The binder, a nanobody, covered a largely helical surface of HopI1, a type III effector from Pseudomonas. Charged side chains lay among hydrophobic ones there, and a loop between the helices presented an arginine and two tryptophans. All structures and outcomes here came from predicting and comparing interfaces by computer, and none was measured.

Target sequence: MATDPSLQGGSMSRTGARDKARRQLTETLAVLTQAVSLLSKSRVVLKRSRSADAAECLAMIESFCCCPLPTQPNQHPDNLAVDRFATAMKTKLAEGRAKGRDGWGKPWVEDEQLAEQLVKHLPKGNPGNFEDIANFAMMLHQRGAHPNELTLAYNAIQRNPDQ

Starting nanobody: EVQLVESGGGVVQPGGSLRLSCAASGFTISDVNMYWYRQAAGIERELIASIRKYGRINYVDSVKGRFTISRDNSENTMYLQMNSLRAEDTGLYYCASVLLSDDDDYGFGQYWGQGTLVTVSS

The predicted pose of the binder on its target:
Amino acid sequence: MATDPSLQGGSMSRTGARDKARRQLTETLAVLTQAVSLLSKSRVVLKRSRSADAAECLAMIESFCCCPLPTQPNQHPDNLAVDRFATAMKTKLAEGRAKGRDGWGKPWVEDEQLAEQLVKHLPKGNPGNFEDIANFAMMLHQRGAHPNELTLAYNAIQRNPDQ
Amino acid sequence: EVQLVESGGGVVQPGGSLRLSCAASGFTISDVNMYWYRQAAGIERELIASIRKYGRINYVDSVKGRFTISRDNSENTMYLQMNSLRAEDTGLYYCASVLLSDDDDYGFGQYWGQGTLVTVSS
């Protein structure tokens, strides 16, 4: 594991020291991930060889590559919760695609329509509803919609609850 | 089956008027946004007018004050009243809608009529 000597420069607060250590660990993980990728590519080449040295090397690589990479320590619980929720959001989107339902990114879909769907989902209370609401918010965000689209949709639905 | 059928196109002189109709079947036009597009020769279709589910109406600048979009929910029909027609209004006029599945899924489908031809010539 490579250590960055510049991480010890100057006076640092406790928060600064944690940020430096996190950055250092992230950089180390990236290097390890690259190393595992290179070893995996080397397995392909080594499988073609009949030498005992190549077989031994291949066995060592396979043993190493079966070990999971260490997770990043120090991740804030908020980030981990966001990551778990992002996975649930992706699963919901994939379920929609499996039914042939996509198209939210097409230029003929309007931000108003997405905002309306978000607002209509607020009272549903069914399983998966958090993911649906979040996905509509993600779609609006990705499209660069102004947040007041939700205000407009909310007010319009309140004035026309059955339309 | 979703279907949109335009009618009312024809030949008029500059300054004249036409009223286009878009009869919808397979869905209720008051539940969705409805659109008029036009396509001049050699140009991509352009949106010219819209009427939203809750009644908000938008026009492109080139038709504001001359064109009026409306709908009759009892006839399930949208209209485009075109006044003060100009040569540059010549083209094929389409109605369109974007339908959304009633499910919690994210499905959008765009639907078009066949178009009705408007020719403005002296």

Numbering is sequential along each chain and follows no antibody scheme. At the start, binder Y35 in CDR1 and R52, K53 and Y54 in CDR2 engaged the target's acidic E110, E112 and E116. CDR3 brought aspartates to the target's basic K99, R101 and K124, and set binder Y106 and F108 against largely hydrophobic surfaces. Each trial was made on the best design so far, called the reference, and compared with it.

## Trial 1: S101Y and Q110R

In CDR3, S101 had hydrogen-bonded to and rested against target R101, and Q110 had done the same with target W108. The double substitution was predicted to bind more tightly and became the reference. Binder Y101 found no steady partner, while R110 stayed against target W108 without the hydrogen bond. These contacts did not explain the gain, and neither substitution could be credited alone.

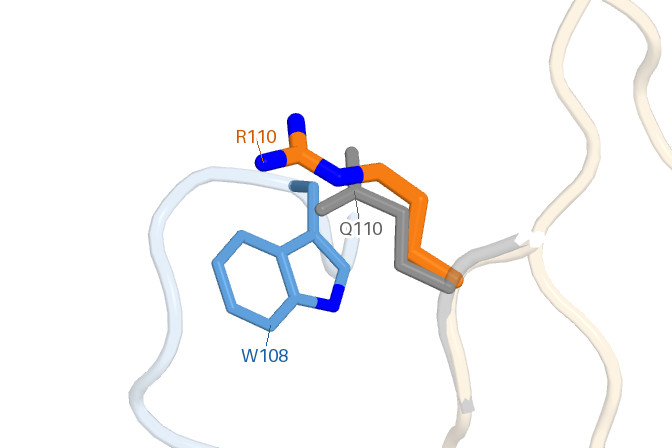
Q110R beside target W108, with the old side chain in gray, the new one in orange and the target in blue. The close-ups each come from a single predicted structure, whose polar contacts are dashed; the text goes by what most predictions agree on, which may be fewer bonds.

## Trial 2: D104E

Binder D104 in CDR3 had formed a salt bridge with target K124. Lengthening it to glutamate left predicted binding about the same, so the aspartate stayed. E104 made the same bridge, suggesting that either acid could reach the lysine.

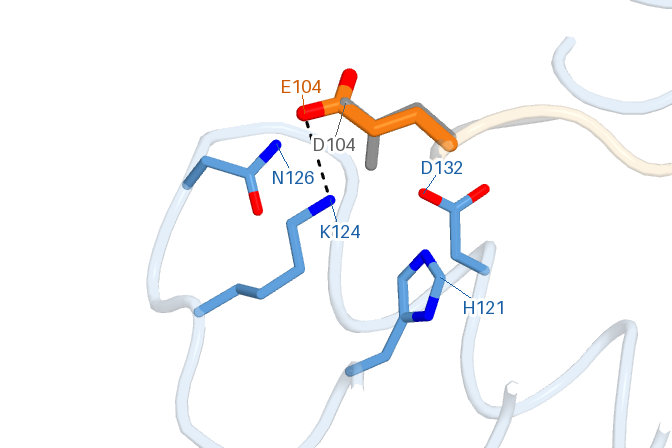
D104E with target H121, K124, N126 and D132.

## Trial 3: D105P

The neighboring aspartate, binder D105, had lain against target R101 in a salt bridge. The calculation favored proline, which was carried forward. P105 only grazed target Q117, H121, D132 and F136, but binder Y101 now leaned on target R101, and binder D103 gained a backbone hydrogen bond to target K99. Proline restricts the backbone, so the benefit may have come from the shape of the loop.

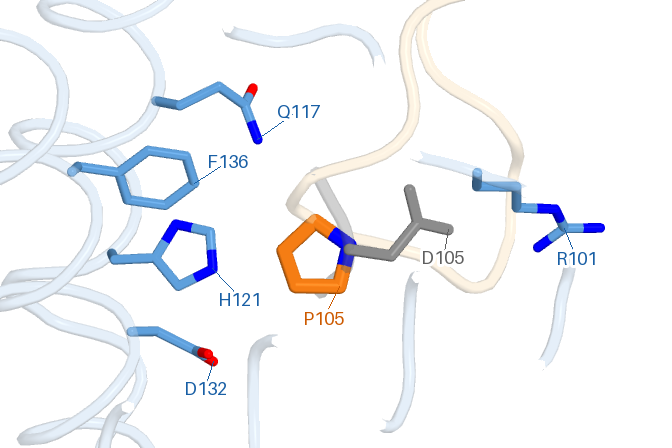
D105P with target R101, Q117, H121, D132 and F136.

## Trial 4: D104N

In the new reference, binder D104 rested against target R101. Its neutral counterpart, asparagine, made a poorer predicted binder and was dropped. N104 kept that contact and even added a hydrogen bond to the backbone of target G96. Since glutamate had been tolerated earlier, the likely cost was the loss of negative charge near the target's basic residues.

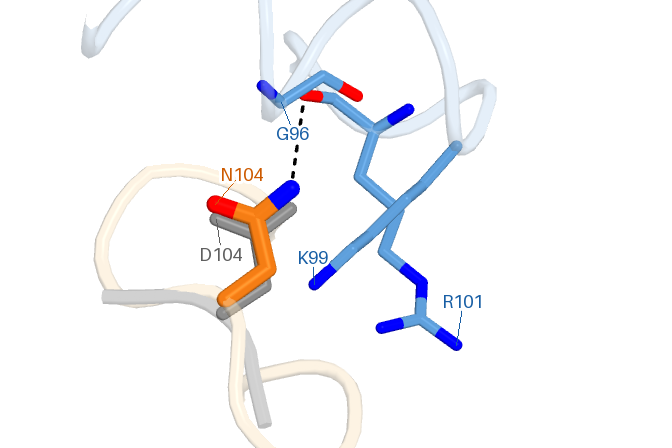
D104N with target G96, K99 and R101.

## Trial 5: Y54L and D104N

Y54 in CDR2 had hydrogen-bonded to target E116 and contacted target A156 and N160, while binder D104 lay on target R101. This pair was predicted to bind much more weakly and was discarded. L54 only brushed target A156, and binder N104 made just glancing contacts. The penalty exceeded that of D104N alone, probably because leucine lacked the tyrosine's reach and hydroxyl.

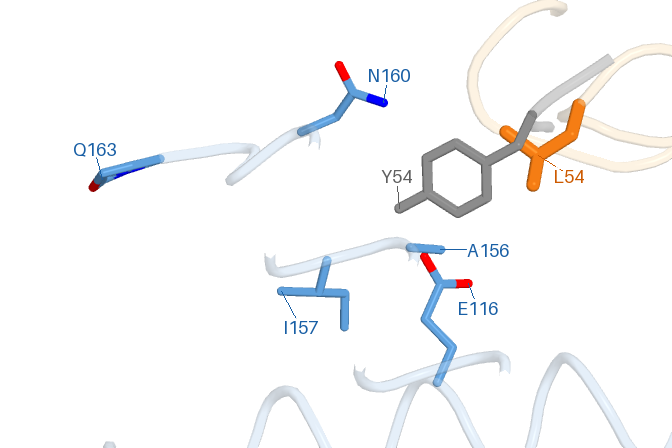
Y54L with target E116, A156, I157, N160 and Q163.

## Trial 6: Y101W and Y106N

Binder Y101 had leaned on target R101. Binder Y106 had nestled among target K92, L93, F136 and M139 and hydrogen-bonded to target D132 and N135. The calculation disfavored the pair, and both tyrosines stayed. W101 still contacted target R101, while N106 made hydrogen bonds with target L93, D102 and W104. Those bonds may not have repaid the lost aromatic packing, though the two substitutions were not separated.

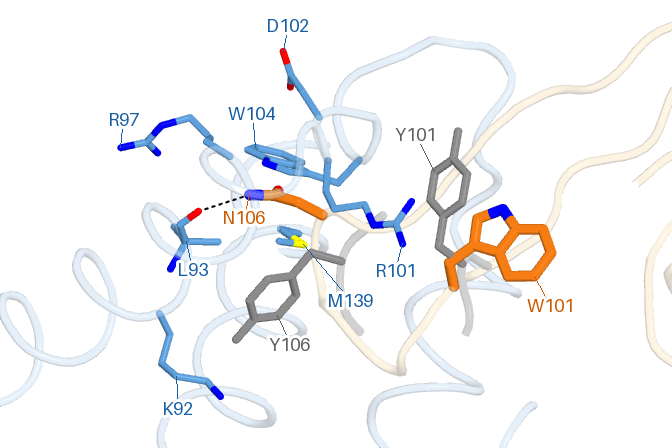
Y106N and Y101W with target K92, L93, R97, R101, D102, W104 and M139.

## Trial 7: G109T

G109, late in CDR3, had made only faint contact with target W108. Threonine gave a better predicted binder, which became the reference. T109 hydrogen-bonded to target R101, and binder D103 traded its backbone bond with target K99 for a hydrogen bond and packing with target Q117. A small, neutral polar side chain seemed able to engage the arginine without crowding the loop.

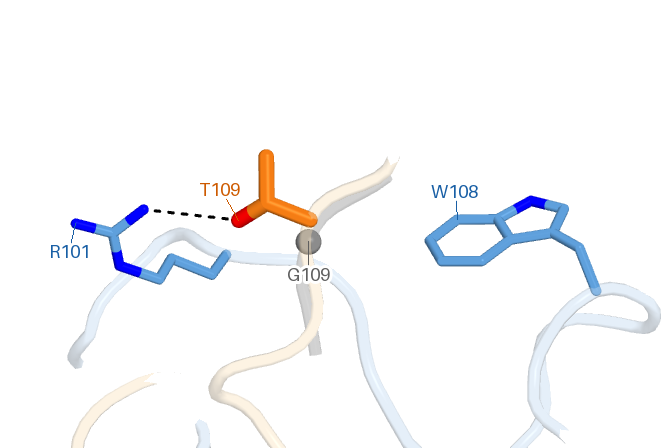
G109T with target R101 and W108.

## Trial 8: Y101F

Binder Y101 still lay against target R101, and phenylalanine removed only its hydroxyl. Predicted binding became far weaker, so the reference stood. F101 had no lasting contact, binder D103 let go of target Q117, and binder D104 turned from target K99 toward R101. The hydroxyl may have helped organize the loop, although no hydrogen bond from it to the target accounted for so large an effect.

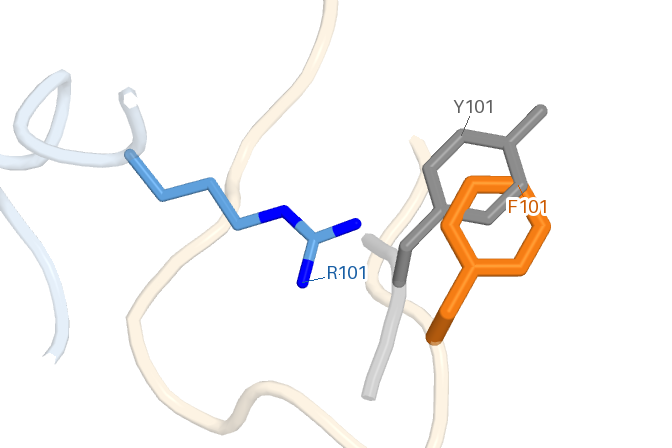
Y101F with target R101.

## Trial 9: P105A

By now binder P105 had settled against target W104, F136 and M139, with a main-chain hydrogen bond to that tryptophan. Alanine was strongly disfavored by the calculation and was not kept. A105 merely skimmed target F136, and binder D103 lost target Q117. The proline ring probably supplied both a hydrophobic surface and a backbone restraint that a methyl group could not replace.

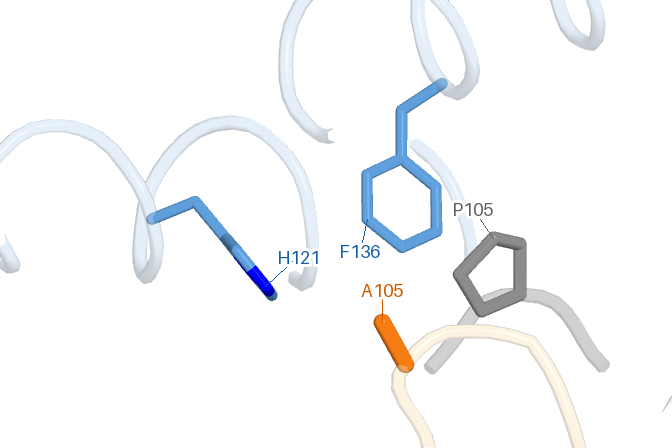
P105A with target H121 and F136, the old binder laid onto the new pose.

## Trial 10: T109D

Binder T109 had been hydrogen-bonded to target R101. With aspartate there, the design was a much poorer predicted binder and was set aside. Despite its complementary charge, D109 formed no salt bridge with the arginine and only grazed target W108. Binder D104 paired with target R101 instead. Another charge in an already acidic loop may have encouraged a different arrangement.

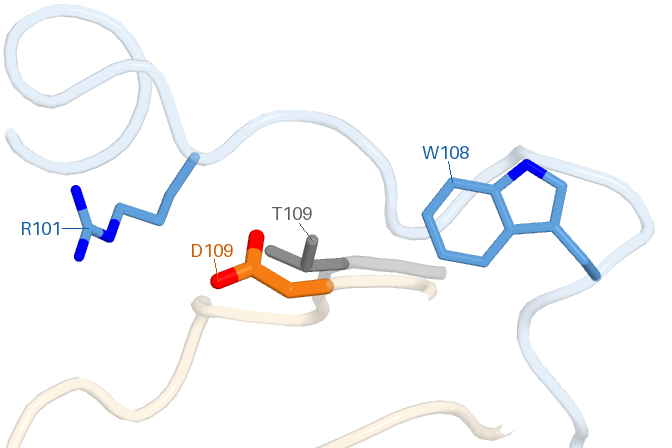
T109D with target R101 and W108.

## Trial 11: S30G and R110K

S30 in CDR1 had just reached target Q163, and binder R110 had rested on target W108. Together the substitutions were predicted to weaken binding greatly, and neither was retained. G30 and K110 kept essentially the same contacts, leaving the result unexplained. Arginine's flat guanidinium group may suit tryptophan better than lysine's amine does, or glycine may have loosened CDR1.

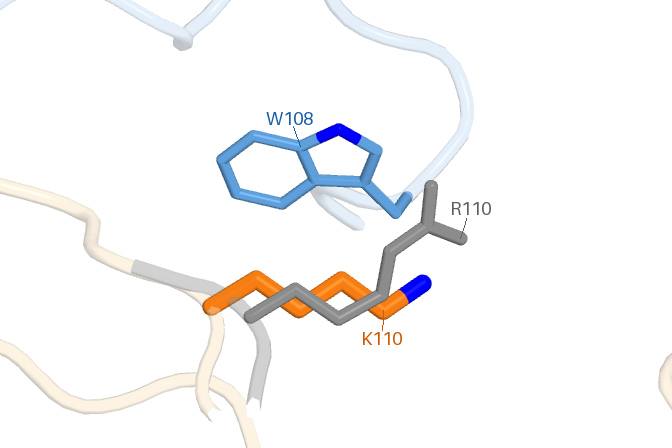
R110K with target W108.

## Trial 12: R56H

R56 in CDR2 had formed a salt bridge with target E112. The calculation was about indifferent to histidine, and the reference kept its arginine. H56 made no steady contact and binder R52 also lost its bridge to target E112, but binder N33 gained a hydrogen bond to that glutamate. The new bond may have compensated, or the bridges may have contributed little.

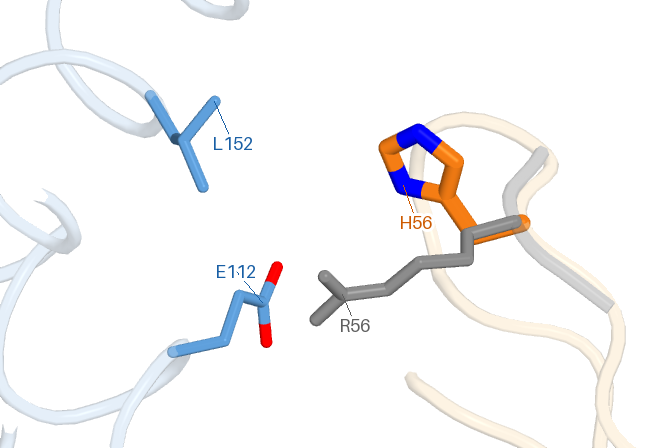
R56H with target E112 and L152.

## Trial 13: D103Y

Binder D103 had sat against target Q117 and hydrogen-bonded to it. The tyrosine variant was predicted to bind far more weakly and was abandoned. Y103 found no stable partner, binder D104 lost its salt bridge to target K99, and binder P105 lost its main-chain bond to target W104. The bulky ring apparently could not take the aspartate's place, and the disturbance seemed to spread along the loop.

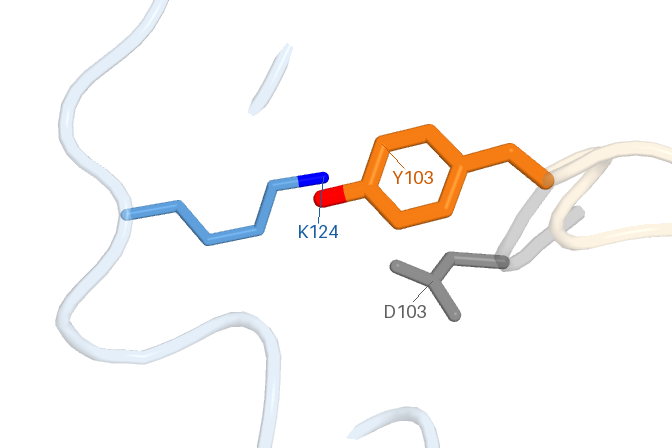
D103Y with target K124, the old binder laid onto the new pose.

## Trial 14: Y101G

This substitution removed the whole side chain of binder Y101, which had rested on target R101. The calculation heavily disfavored it, and tyrosine remained. G101 had no steady hold on the target, and even in CDR2, R52 and K53 lost packing against target E112 and E116. Taken with phenylalanine, this suggested that the reference needed the complete tyrosine, hydroxyl included.

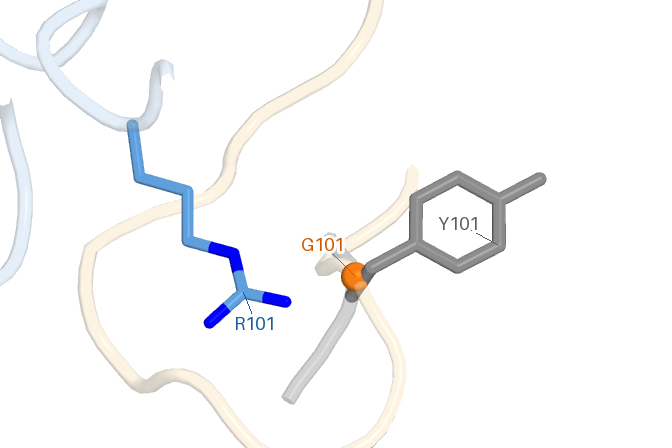
Y101G with target R101.

## Trial 15: D102P

The binder's D102, in CDR3, had been salt-bridged to target K99. Proline here produced a far poorer predicted binder and was not adopted. P102 made no consistent contact, binder D104 also lost its bridge to target K99, and binder D103 left target Q117. Both the missing charge and a backbone restraint in an unsuitable place could have contributed.

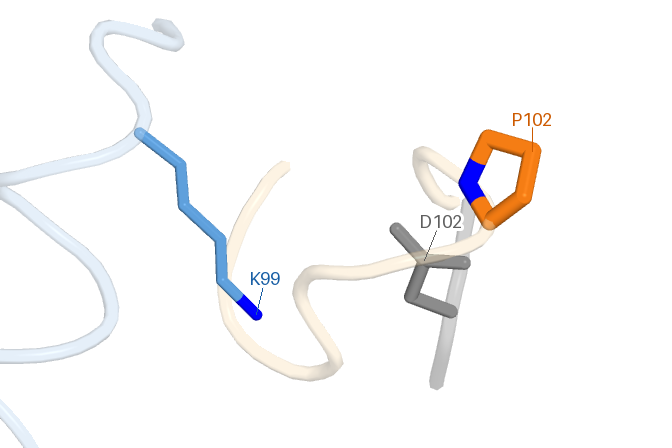
D102P with target K99.

## Trial 16: T109Y

Tyrosine replaced binder T109, the hydrogen-bond partner of target R101. Predicted binding fell sharply, so threonine stayed. Y109 both bonded to and lay against the arginine, but the pose shifted, binder Y101 lost its contact there, and binder D103 lost target Q117. The hydrogen bond alone was evidently not enough, and the larger ring probably competed with binder Y101 for space.

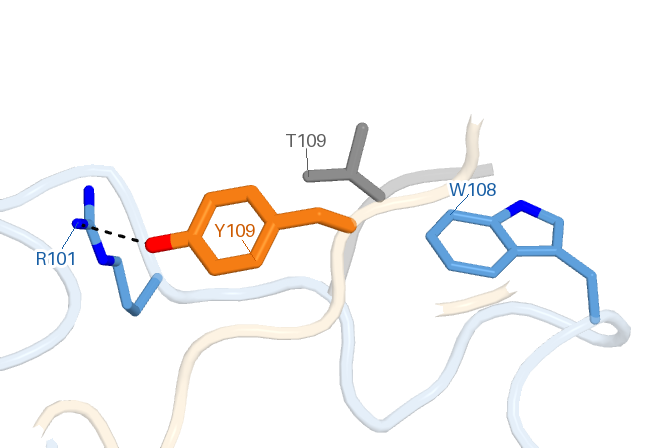
T109Y with target R101 and W108.

## Trial 17: G107Y

G107 in CDR3 had lightly brushed target R101 and D102. Tyrosine was disfavored by a wide margin in the calculation, leaving the reference unchanged. Y107 pressed against target R101, but the binder shifted, and its D103 and D104 lost packing with target Q117 and K99. Glycine likely allowed a close approach or a backbone turn that a large side chain prevented.

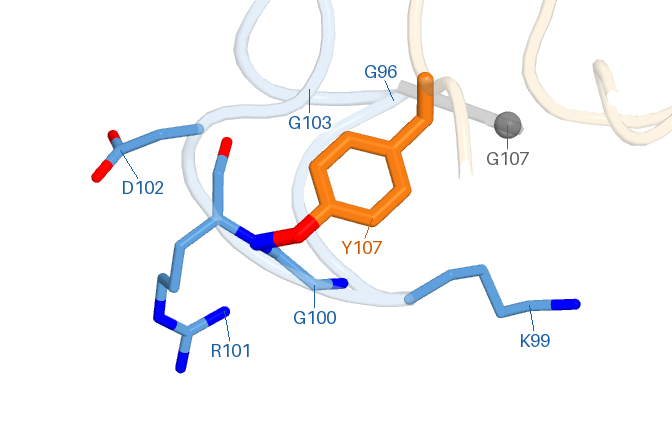
G107Y with target G96, K99, G100, R101, D102 and G103.

## The resulting design

The best design was that of trial 7, carrying S101Y, D105P, G109T and Q110R, all in CDR3. It was predicted to bind far more tightly than the start, and its interface was modelled with confidence.

Final sequence: EVQLVESGGGVVQPGGSLRLSCAASGFTISDVNMYWYRQAAGIERELIASIRKYGRINYVDSVKGRFTISRDNSENTMYLQMNSLRAEDTGLYYCASVLLYDDDPYGFTRYWGQGTLVTVSS

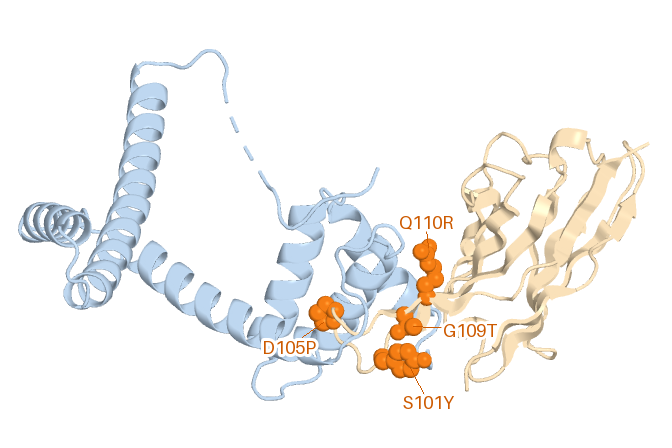
The whole final complex, with the target in pale blue, the binder in pale orange and the side chains that differ from the start as orange spheres.

## What this surface wanted

The predictions favored a CDR3 shaped to the target's loop. On the hydrophobic side, that meant proline at binder position 105 against target W104, F136 and M139, with binder Y106 and F108 supplying aromatic packing around the same tryptophan. Target R101 was best served by tyrosine at binder position 101 and a small, neutral threonine at 109. Acidic side chains suited binder positions 102 and 104, facing target K99, and aspartate suited 103, facing target Q117. Binder R110 covered target W108, although its contribution was never isolated.

Outside CDR3, the favored design kept binder Y54 bonded to target E116 and lying on target A156, I157 and N160. Binder Y35, R52 and K53 met the target's glutamates but were never varied, while binder position 56 tolerated histidine.

The predictions argued against bulky rings at binder positions 103, 107 and 109, an acid at 109, neutralizing 104, proline at 102, and trimming Y54, Y101 or P105. New contacts were a poor guide by themselves, since several disfavored designs gained one with target R101 while losing their hold on target Q117 or K99.